Antibody Fv mutants against a bacterial MoaD/ThiS family protein

Target sequence: MQIEIKLFTQLKQYLPDPALVGSSRLLEIAEPATVKDVFKKLGIPLEMPKVIMINERQGAMDDELAANDRLTIFPSVGGG

Starting Fv, numbered sequentially along each chain: VH: EVQLVESGGGLVQPGGSLRLSCAASGFTISGYYMSWVRQAPGKGLEWVATIDNFRGKLYYLDSVKGRFTISRDSSKNTLYLQMNSLRAEDTAVYYCAPLYPDDFDYWGQGTLVTVSS VL: DIQMTQSPSSLSASVGDRVTITCKASQNISYSFAWYQQKPGKAPKTLIYLAYLLQTGVPSRFSGSGSGTDFTLTISSLQPEDFATYFCLQTYSPPVTFGQGTKVEIK

Computed backbone of the complex, before any changes:
């Protein structure tokens, strides 16, 4: 399935083709997939402080993704 | 460099039509949520329409539904707003922008639409 | 529809002042929130996205905070170039909505 992923700030280094302009990419991933599966596929550290958004709503690491979901990840303020 | 250039504004009578264009360079518009936002003279910002390529959905402000059509031409990297049955209330500067955040800021300069007798 | 209410509608401040602008959403919008700056005769410019992330090229005197329903833009030390109108925006759910704007005037 295909999803849109958006990674901001220091997380941009984990995007496919991180030198390309912008924070958004289309990502192909096998169904079923969770947010955690995306982290593993991209090599994002699981323990970093972060906010996870799915389709503009707050999400969590164990949430399942659907085709054409927009997954947005960015660092937490204040370490937590 | 990233640029958005709006065009196609002008003076039109009520009930008339205009097509606005937003030519993009430095990025591919089909990879983004593209929106039209308008601002009446001396007024605030009002969202008009969005094209969501990933979900194949179009969203419109209620007051423009059935009159305005957002579209794009990928070969020209250009966003369009077809405006029909224009009313005096549609008088505004029209901007195109992705609106959804990215690590760089995109707004065009705007194009003025004046609807009056 | 989600209503975005800014406070104040206008303010006057001196260079060097700390300025705070608030925006309240009529429902929980999580972090789907941004602040824009607009100078007379110019297009809007993004200051803050995802409630607290500073847009590239925006001075560090600007900061954003909040989530859910209550959001704040702070200018830690107002500069002459910060004379502008400020708008908040929600992108949580269509229709996409802006606050009514806050005009900041330099004394």
């Amino acid at each position: 399935m295909q999803i849109e992923i958006k990674l901001f700030t220091q997380l941009k280094q984990y995007l496919p083709d991180p030198a390309l302009v912008g924070s958004s990419r289309l990502l192909e991933i096998a169904e079923p997939a969770t947010v955690k599966d995306v982290f593993k596929k991209l090599g994002i550290p699981l323990e970093m402080p972060k906010v996870i958004m799915i389709n503009e709503r707050q999400g969590a690491m164990d949430d399942e993704l659907a085709a054409n979901d927009r997954l947005t990840i960015f660092p937490s303020v204040g370490g937590g | 460099e990233v640029q958005l250039v709006e065009s196609g504004g002008g003076l039109v009578q009520p009930g008339g039509s205009l097509r606005l264009s937003c030519a993009a360079s430095g990025f591919t518009i089909s990879g983004y949520y593209m929106s039209w936002v308008r601002q009446a003279p001396g007024k605030g910002l009002e969202w008009v329409a969005t094209i969501d390529n990933f979900r194949g959905k179009l969203y419109y402000l209620d007051s423009v539904k059935g009159r305005f059509t957002i579209s794009r031409d990928s070969s020209k990297n250009t966003l369009y707003l077809q405006m029909n049955s224009l009313r005096a209330e549609d008088t505004a500067v029209y901007y195109c922008a992705p609106l959804y955040p990215d690590d760089f800021d995109y707004w065009g300069q705007g194009t003025l639409v004046t609807v009056s007798s | 529809d989600i209503q975005m209410t800014q406070s104040p509608s206008s303010l006057s401040a001196s260079v060097g002042d700390r300025v705070t602008i608030t925006c309240k959403a009529s429902q929980n919008i999580s972090y789907s929130f941004a602040w824009y700056q607009q100078k007379p005769g110019k297009a809007p410019k993004t200051l803050i996205y995802l409630a607290y992330l500073l847009q590239t090229g925006v001075p560090s005197r600007f900061s954003g905070s909040g989530s859910g329903t209550d959001f704040t833009l702070t200018i830690s030390s107002l500069q002459p170039e910060d004379f502008a109108t400020y708008f908040c925006l929600q992108t949580y759910s269509p229709p996409v909505t802006f606050g009514q704007g806050t005009k900041v005037e330099i004394k």

All structures and effects on binding described here came from computational prediction, not from laboratory measurement.

1. The first mutant carried heavy-chain R55H, in CDR-H2. Arg55 had hydrogen-bonded to target Asn55 while sitting near the like charge of target Arg70. The predicted effect of R55H was neutral for binding, and the starting design remained the current lead. His55 lay against target Asn68 and hydrogen-bonded to its backbone, while light-chain Ser32 lost its bond to the backbone of target Glu56. Any relief from charge repulsion may have been offset by the bonds given up.

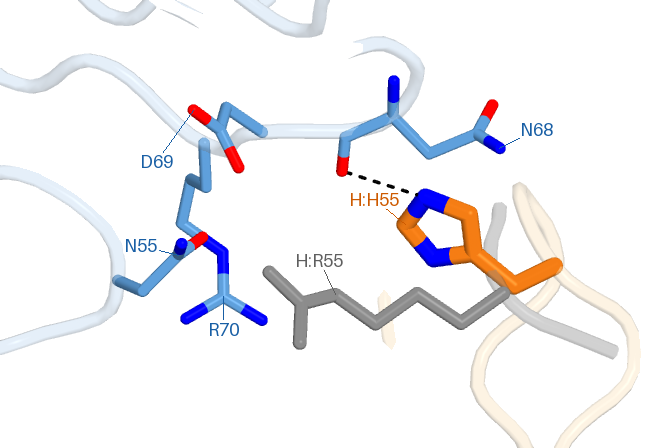
Heavy-chain R55H near target Asn55, Asn68, Asp69 and Arg70, with the old side chain in gray, the new one in orange and target residues in blue. Each close-up shows one of several predicted models, with close polar atoms joined by dashes; the text follows the consensus of the predictions, so the two can differ.

2. Light-chain S32Y changed a CDR-L1 serine that had hydrogen-bonded to the backbone of target Glu56. Against the current lead, this mutant was predicted to bind far more weakly, and it was dropped. No reliable bound structure emerged, so its contacts could not be read. A rigid ring may have been hard to accommodate where a small hydroxyl had approached the target's main chain.

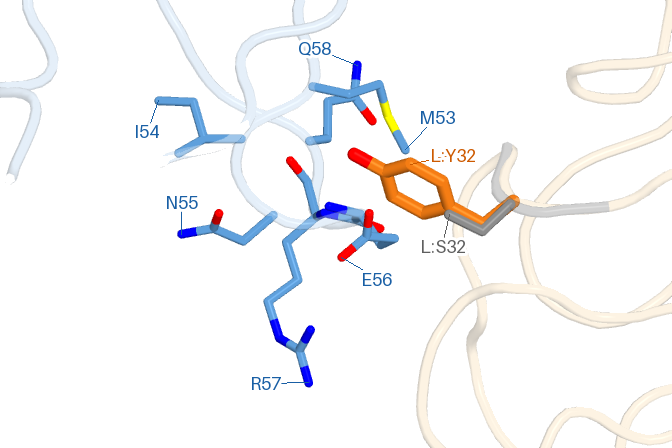
Light-chain S32Y, laid onto the earlier design's pose, near target Met53, Asn55, Glu56 and Arg57.

3. Heavy-chain D103E lengthened an acidic side chain in CDR-H3. Asp103 had rested against target Lys12 and Gly22, forming a salt bridge with the helical lysine. With D103E, the complex was expected to form about as readily, so the lead was unchanged. Glu103 kept the salt bridge and hydrogen-bonded to the backbone of target Gly22, while heavy-chain Asp102 lost its bond to target Ser24. The flexible lysine could apparently meet a carboxylate at either length.

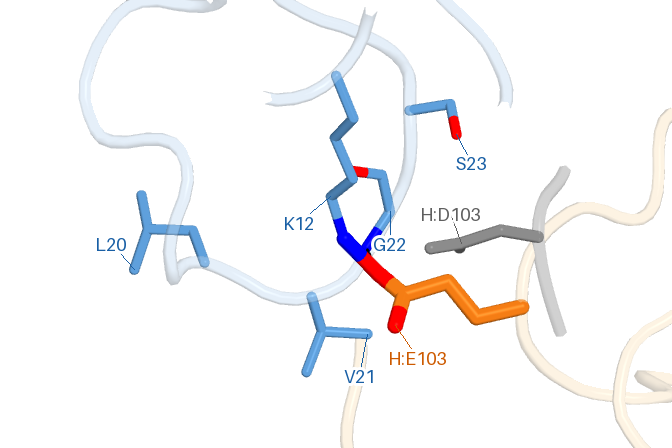
Heavy-chain D103E beside target Lys12, Val21, Gly22 and Ser23.

4. Heavy-chain F54Y added a hydroxyl to a CDR-H2 ring that had lain against Glu4 and Leu26 on the target's strands. The computed effect on binding was neutral, and Phe54 was retained. Tyr54 touched the same residues and made no new hydrogen bond, which suggested that the hydroxyl neither helped nor obstructed.

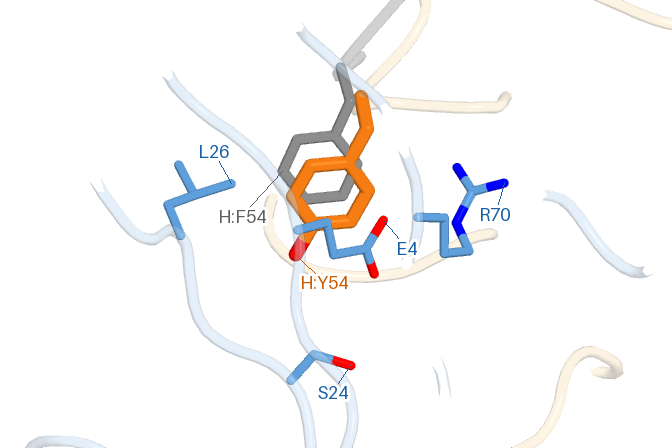
Heavy-chain F54Y with target Glu4, Ser24, Leu26 and Arg70.

5. Light-chain S30H replaced a CDR-L1 serine that had contacted target Met53. Relative to the current lead, the mutant was predicted to bind more tightly, and it became the new lead. His30 lay along target Arg57 and hydrogen-bonded to the backbone of target Gln58. On the heavy chain, Tyr33 gained a hydrogen bond to target Glu4, and Arg55 gained one to the backbone of target Asn68. Target Glu56 lost its contact with heavy-chain Tyr100 and its bond to light-chain Ser32, and heavy-chain Asp102 let go of target Ser24. The imidazole probably helped by offering a flat face and a polar nitrogen to a loop beyond serine's reach, although the wider rearrangement may also have contributed.

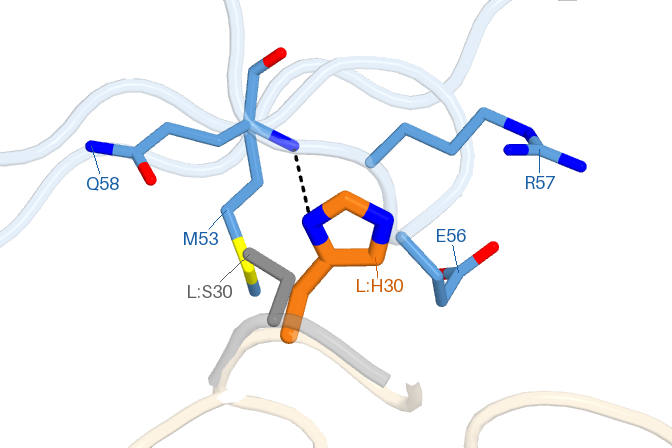
Light-chain S30H near target Met53, Glu56, Arg57 and Gln58.

6. Light-chain Y31W enlarged the CDR-L1 ring that had covered target Val51, Met53 and Phe74, a hydrophobic patch on the strands. With this mutation, the complex was predicted to form far less readily, and Tyr31 stayed. The mutant could not be placed on the target with confidence. The indole was plausibly too wide for a site that fitted a single ring.

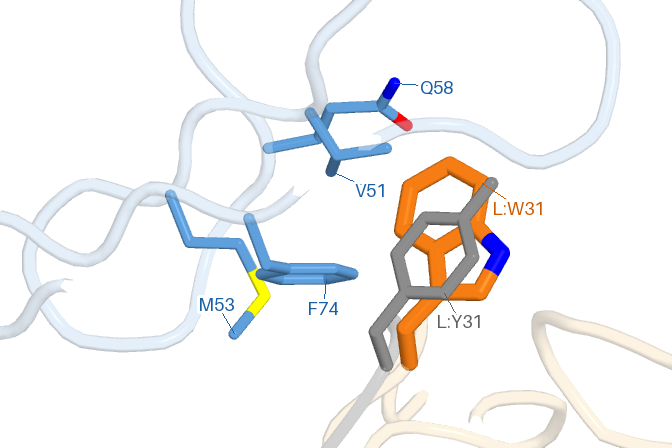
Light-chain Y31W, laid onto the earlier design's pose, with target Val51, Met53, Gln58 and Phe74.

7. Heavy-chain F54K put a positive charge in place of the CDR-H2 phenylalanine, which in the current lead touched target Glu4, Ser24 and Leu26. The modelled effect on binding was neutral, and the mutation was not kept. Lys54 gave up that packing for a salt bridge with target Glu4. Heavy-chain Asp102 also gained contact with target Phe8 and lost a hydrogen bond to target Ser23. Since phenylalanine, tyrosine and lysine fared alike, ring packing and charge pairing seemed about equally useful here.

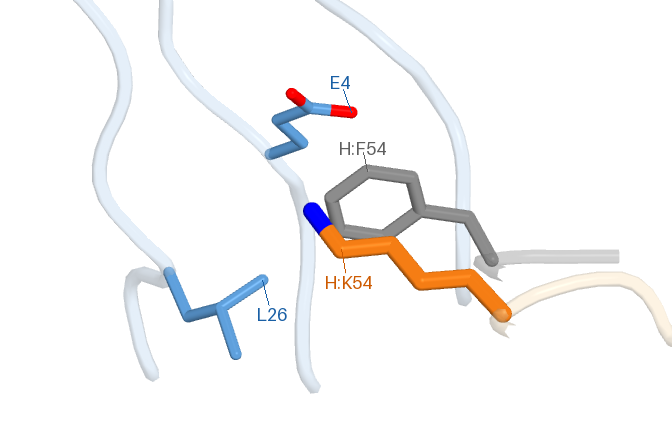
Heavy-chain F54K, with the old binder laid onto the new pose, near target Glu4 and Leu26.

8. Heavy-chain P101T replaced a CDR-H3 proline that had only grazed target Lys6, Phe8 and Ser23. Compared with the current lead, the mutant was expected to bind much more weakly, so the proline was retained. No dependable pose was obtained. Such light contacts hardly explained so large a loss. More likely, the proline's restricted backbone had shaped the loop and positioned the neighboring heavy-chain Asp102 and Asp103.

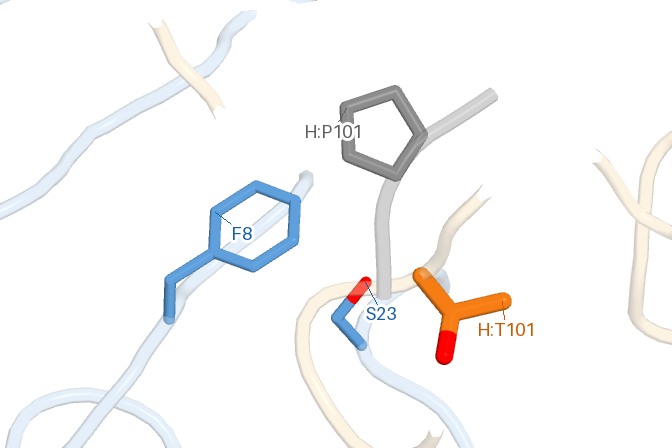
Heavy-chain P101T, laid onto the earlier design's pose, beside target Phe8 and Ser23.

9. Light-chain P95S replaced a CDR-L3 proline that had made no consistent contact with the target. With P95S, the complex was predicted to form more readily, and this mutant became the current lead. Ser95 also stayed clear of the target, but heavy-chain Arg55 gained a salt bridge with target Glu4. Local contacts did not explain the improvement. A change in loop flexibility or in the seating of the two variable domains was one possibility.

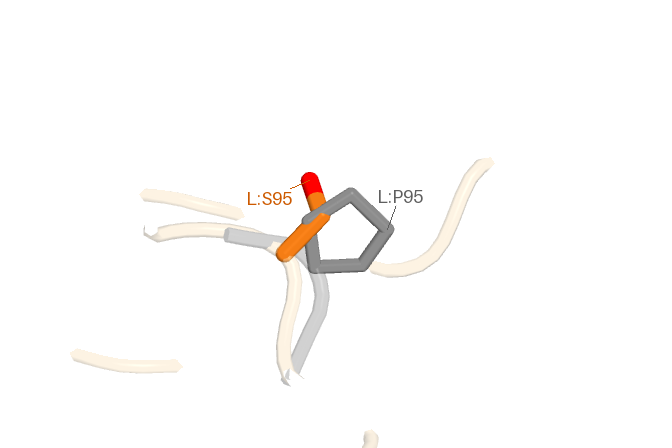
Light-chain P95S, with no target residue close enough to be drawn.

10. Light-chain Y52H altered a CDR-L2 tyrosine that had pressed against target Phe74 and Val77 and hydrogen-bonded to the backbone of target Pro75. The predicted effect was strongly unfavorable for binding, and Tyr52 was kept. His52 retained only the contact with target Val77. The shorter, more polar ring was probably unable to cover target Phe74 or reach the main chain as tyrosine had.

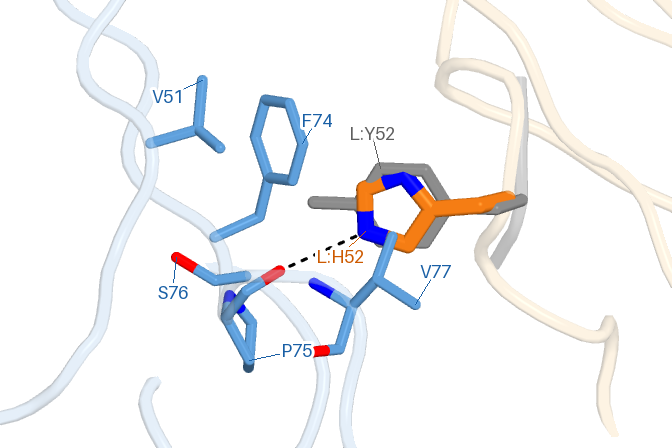
Light-chain Y52H with target Phe74, Pro75, Ser76 and Val77.

11. Heavy-chain D102P changed an aspartate in CDR-H3. In the current lead, it formed a salt bridge with target Lys6, touched target Gly22 and hydrogen-bonded to both the backbone and side chain of target Ser23. Against that lead, the mutant was computed to bind more weakly, and it was set aside. Pro102 had no lasting contact with the target. Losing the carboxylate was the likely cause, though a second consecutive proline may also have distorted the loop.

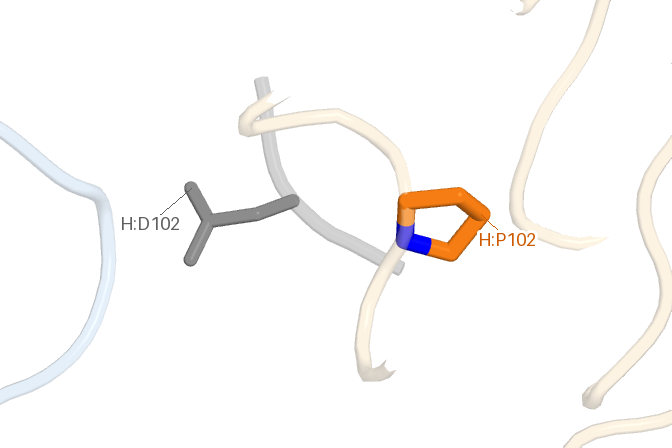
Heavy-chain D102P, with the old binder laid onto the new pose and no target residue close enough to be drawn.

12. Heavy-chain G31L added a hydrophobic side chain at a CDR-H1 position that had not regularly touched the target. With G31L, the complex was expected to form about as readily, and the lead stood. Leu31 reached target Leu26, but heavy-chain Tyr32 lost its hydrogen bond to the backbone of target Val21, and heavy-chain Arg55 lost its salt bridge with target Glu4. The added packing and the polar losses may have cancelled out.

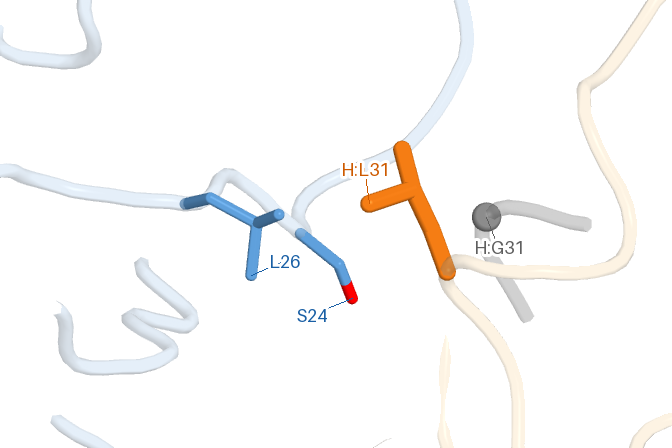
Heavy-chain G31L near target Ser24 and Leu26.

13. Light-chain S32W introduced an indole in CDR-L1, where the current lead's serine only brushed target Met53 and Glu56. The modelled effect was unfavorable for binding, so Ser32 remained. Trp32 contacted target Met53, Glu56 and Thr72 and hydrogen-bonded to the Glu56 backbone. Light-chain His30 gained contact with target Met53 but lost its bond to the backbone of target Gln58. Light-chain Tyr92 came off target Arg57, and the salt bridge from heavy-chain Arg55 to target Glu4 disappeared. A bulky residue here seemed to displace its neighbors, consistent with the tyrosine result. Size alone did not explain why tyrosine, tested on an earlier lead, had cost more.

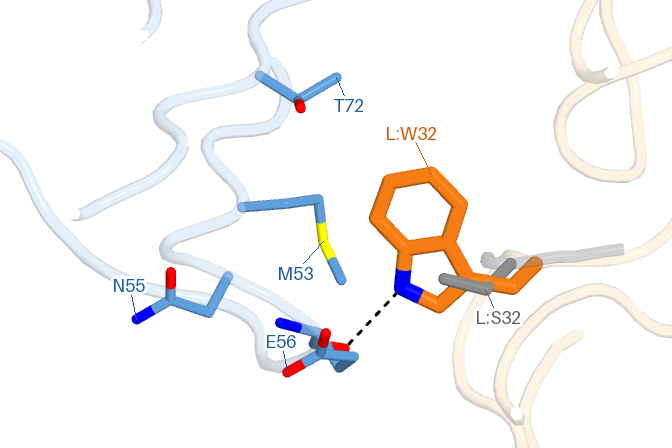
Light-chain S32W among target Met53, Asn55, Glu56 and Thr72.

14. Light-chain Y31F removed the hydroxyl from the CDR-L1 tyrosine lying over target Val51, Met53 and Phe74. The mutant and the current lead were predicted to bind about equally, and tyrosine was retained. Phe31 covered the same patch. Taken with the tryptophan result, this suggested that the size and shape of the ring mattered, while the hydroxyl was dispensable.

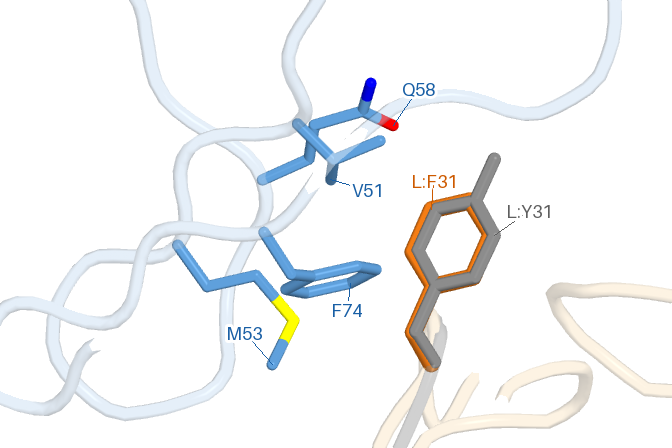
Light-chain Y31F with target Val51, Met53, Gln58 and Phe74.

15. This mutant combined heavy-chain Y33H in CDR-H1 with light-chain A51T in CDR-L2. Tyr33 had lain against target Arg70 and hydrogen-bonded to it, whereas Ala51 had no persistent target contact. With both mutations, the complex was predicted to form more readily, and both were carried forward. His33 hydrogen-bonded to target Glu4 and Arg70, while Thr51 remained out of contact. Heavy-chain Asp52 gained a salt bridge with target Arg70, and heavy-chain Arg55 lost its own with target Glu4. The smaller histidine may have let the aspartate approach, but neither mutation was tested alone, so neither could be credited individually.

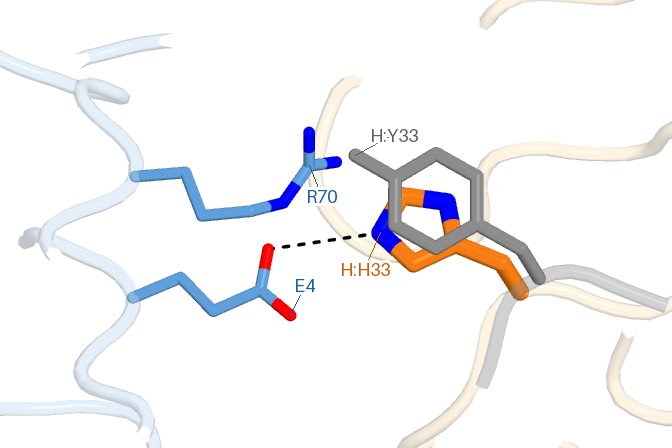
Heavy-chain Y33H beside target Glu4 and Arg70.

The best design overall carried heavy-chain Y33H and light-chain S30H, A51T and P95S. It was predicted to bind far better than the starting Fv, with a confidently modelled interface.

Final sequence: VH: EVQLVESGGGLVQPGGSLRLSCAASGFTISGYHMSWVRQAPGKGLEWVATIDNFRGKLYYLDSVKGRFTISRDSSKNTLYLQMNSLRAEDTAVYYCAPLYPDDFDYWGQGTLVTVSS VL: DIQMTQSPSSLSASVGDRVTITCKASQNIHYSFAWYQQKPGKAPKTLIYLTYLLQTGVPSRFSGSGSGTDFTLTISSLQPEDFATYFCLQTYSPSVTFGQGTKVEIK

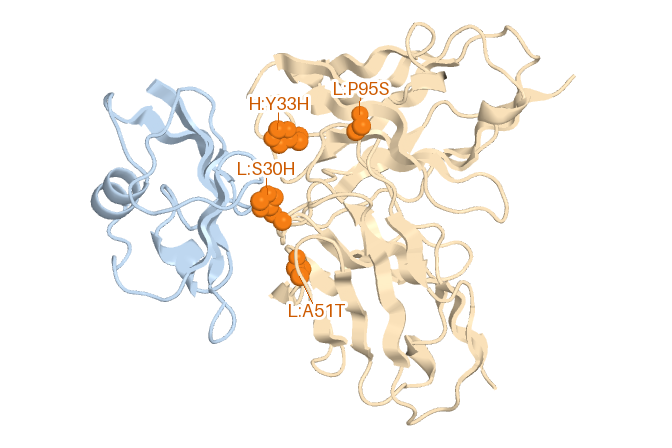
The whole final complex, with the target in pale blue, the binder in pale orange and the side chains that differ from the start as orange spheres.

For this target, the predictions favored fitted aromatic cover over the hydrophobic strand surface. Light-chain position 31 took tyrosine or phenylalanine against target Val51, Met53 and Phe74. Light-chain Tyr52 covered target Phe74 and Val77 while bonding to the Pro75 backbone. Light-chain Tyr49, Leu50 and Leu53 gathered around target Phe8, though they were never varied. At the target loop containing Arg57, the predictions preferred histidine to serine at light-chain position 30, with a small residue at 32.

The target's basic residues were met by heavy-chain carboxylates: Asp102 at Lys6, aspartate or glutamate at position 103 at Lys12, and Asp52 at Arg70. Heavy-chain His33, favored together with light-chain Thr51, linked target Glu4 and Arg70. Heavy-chain positions 31, 54 and 55 tolerated the substitutions tried, without gain. Prolines had to be judged individually, since the predictions favored keeping heavy-chain Pro101 but replacing light-chain Pro95 with serine. They argued against tryptophan at light-chain 31, large aromatics at light-chain 32, histidine at light-chain 52 and proline at heavy-chain 102.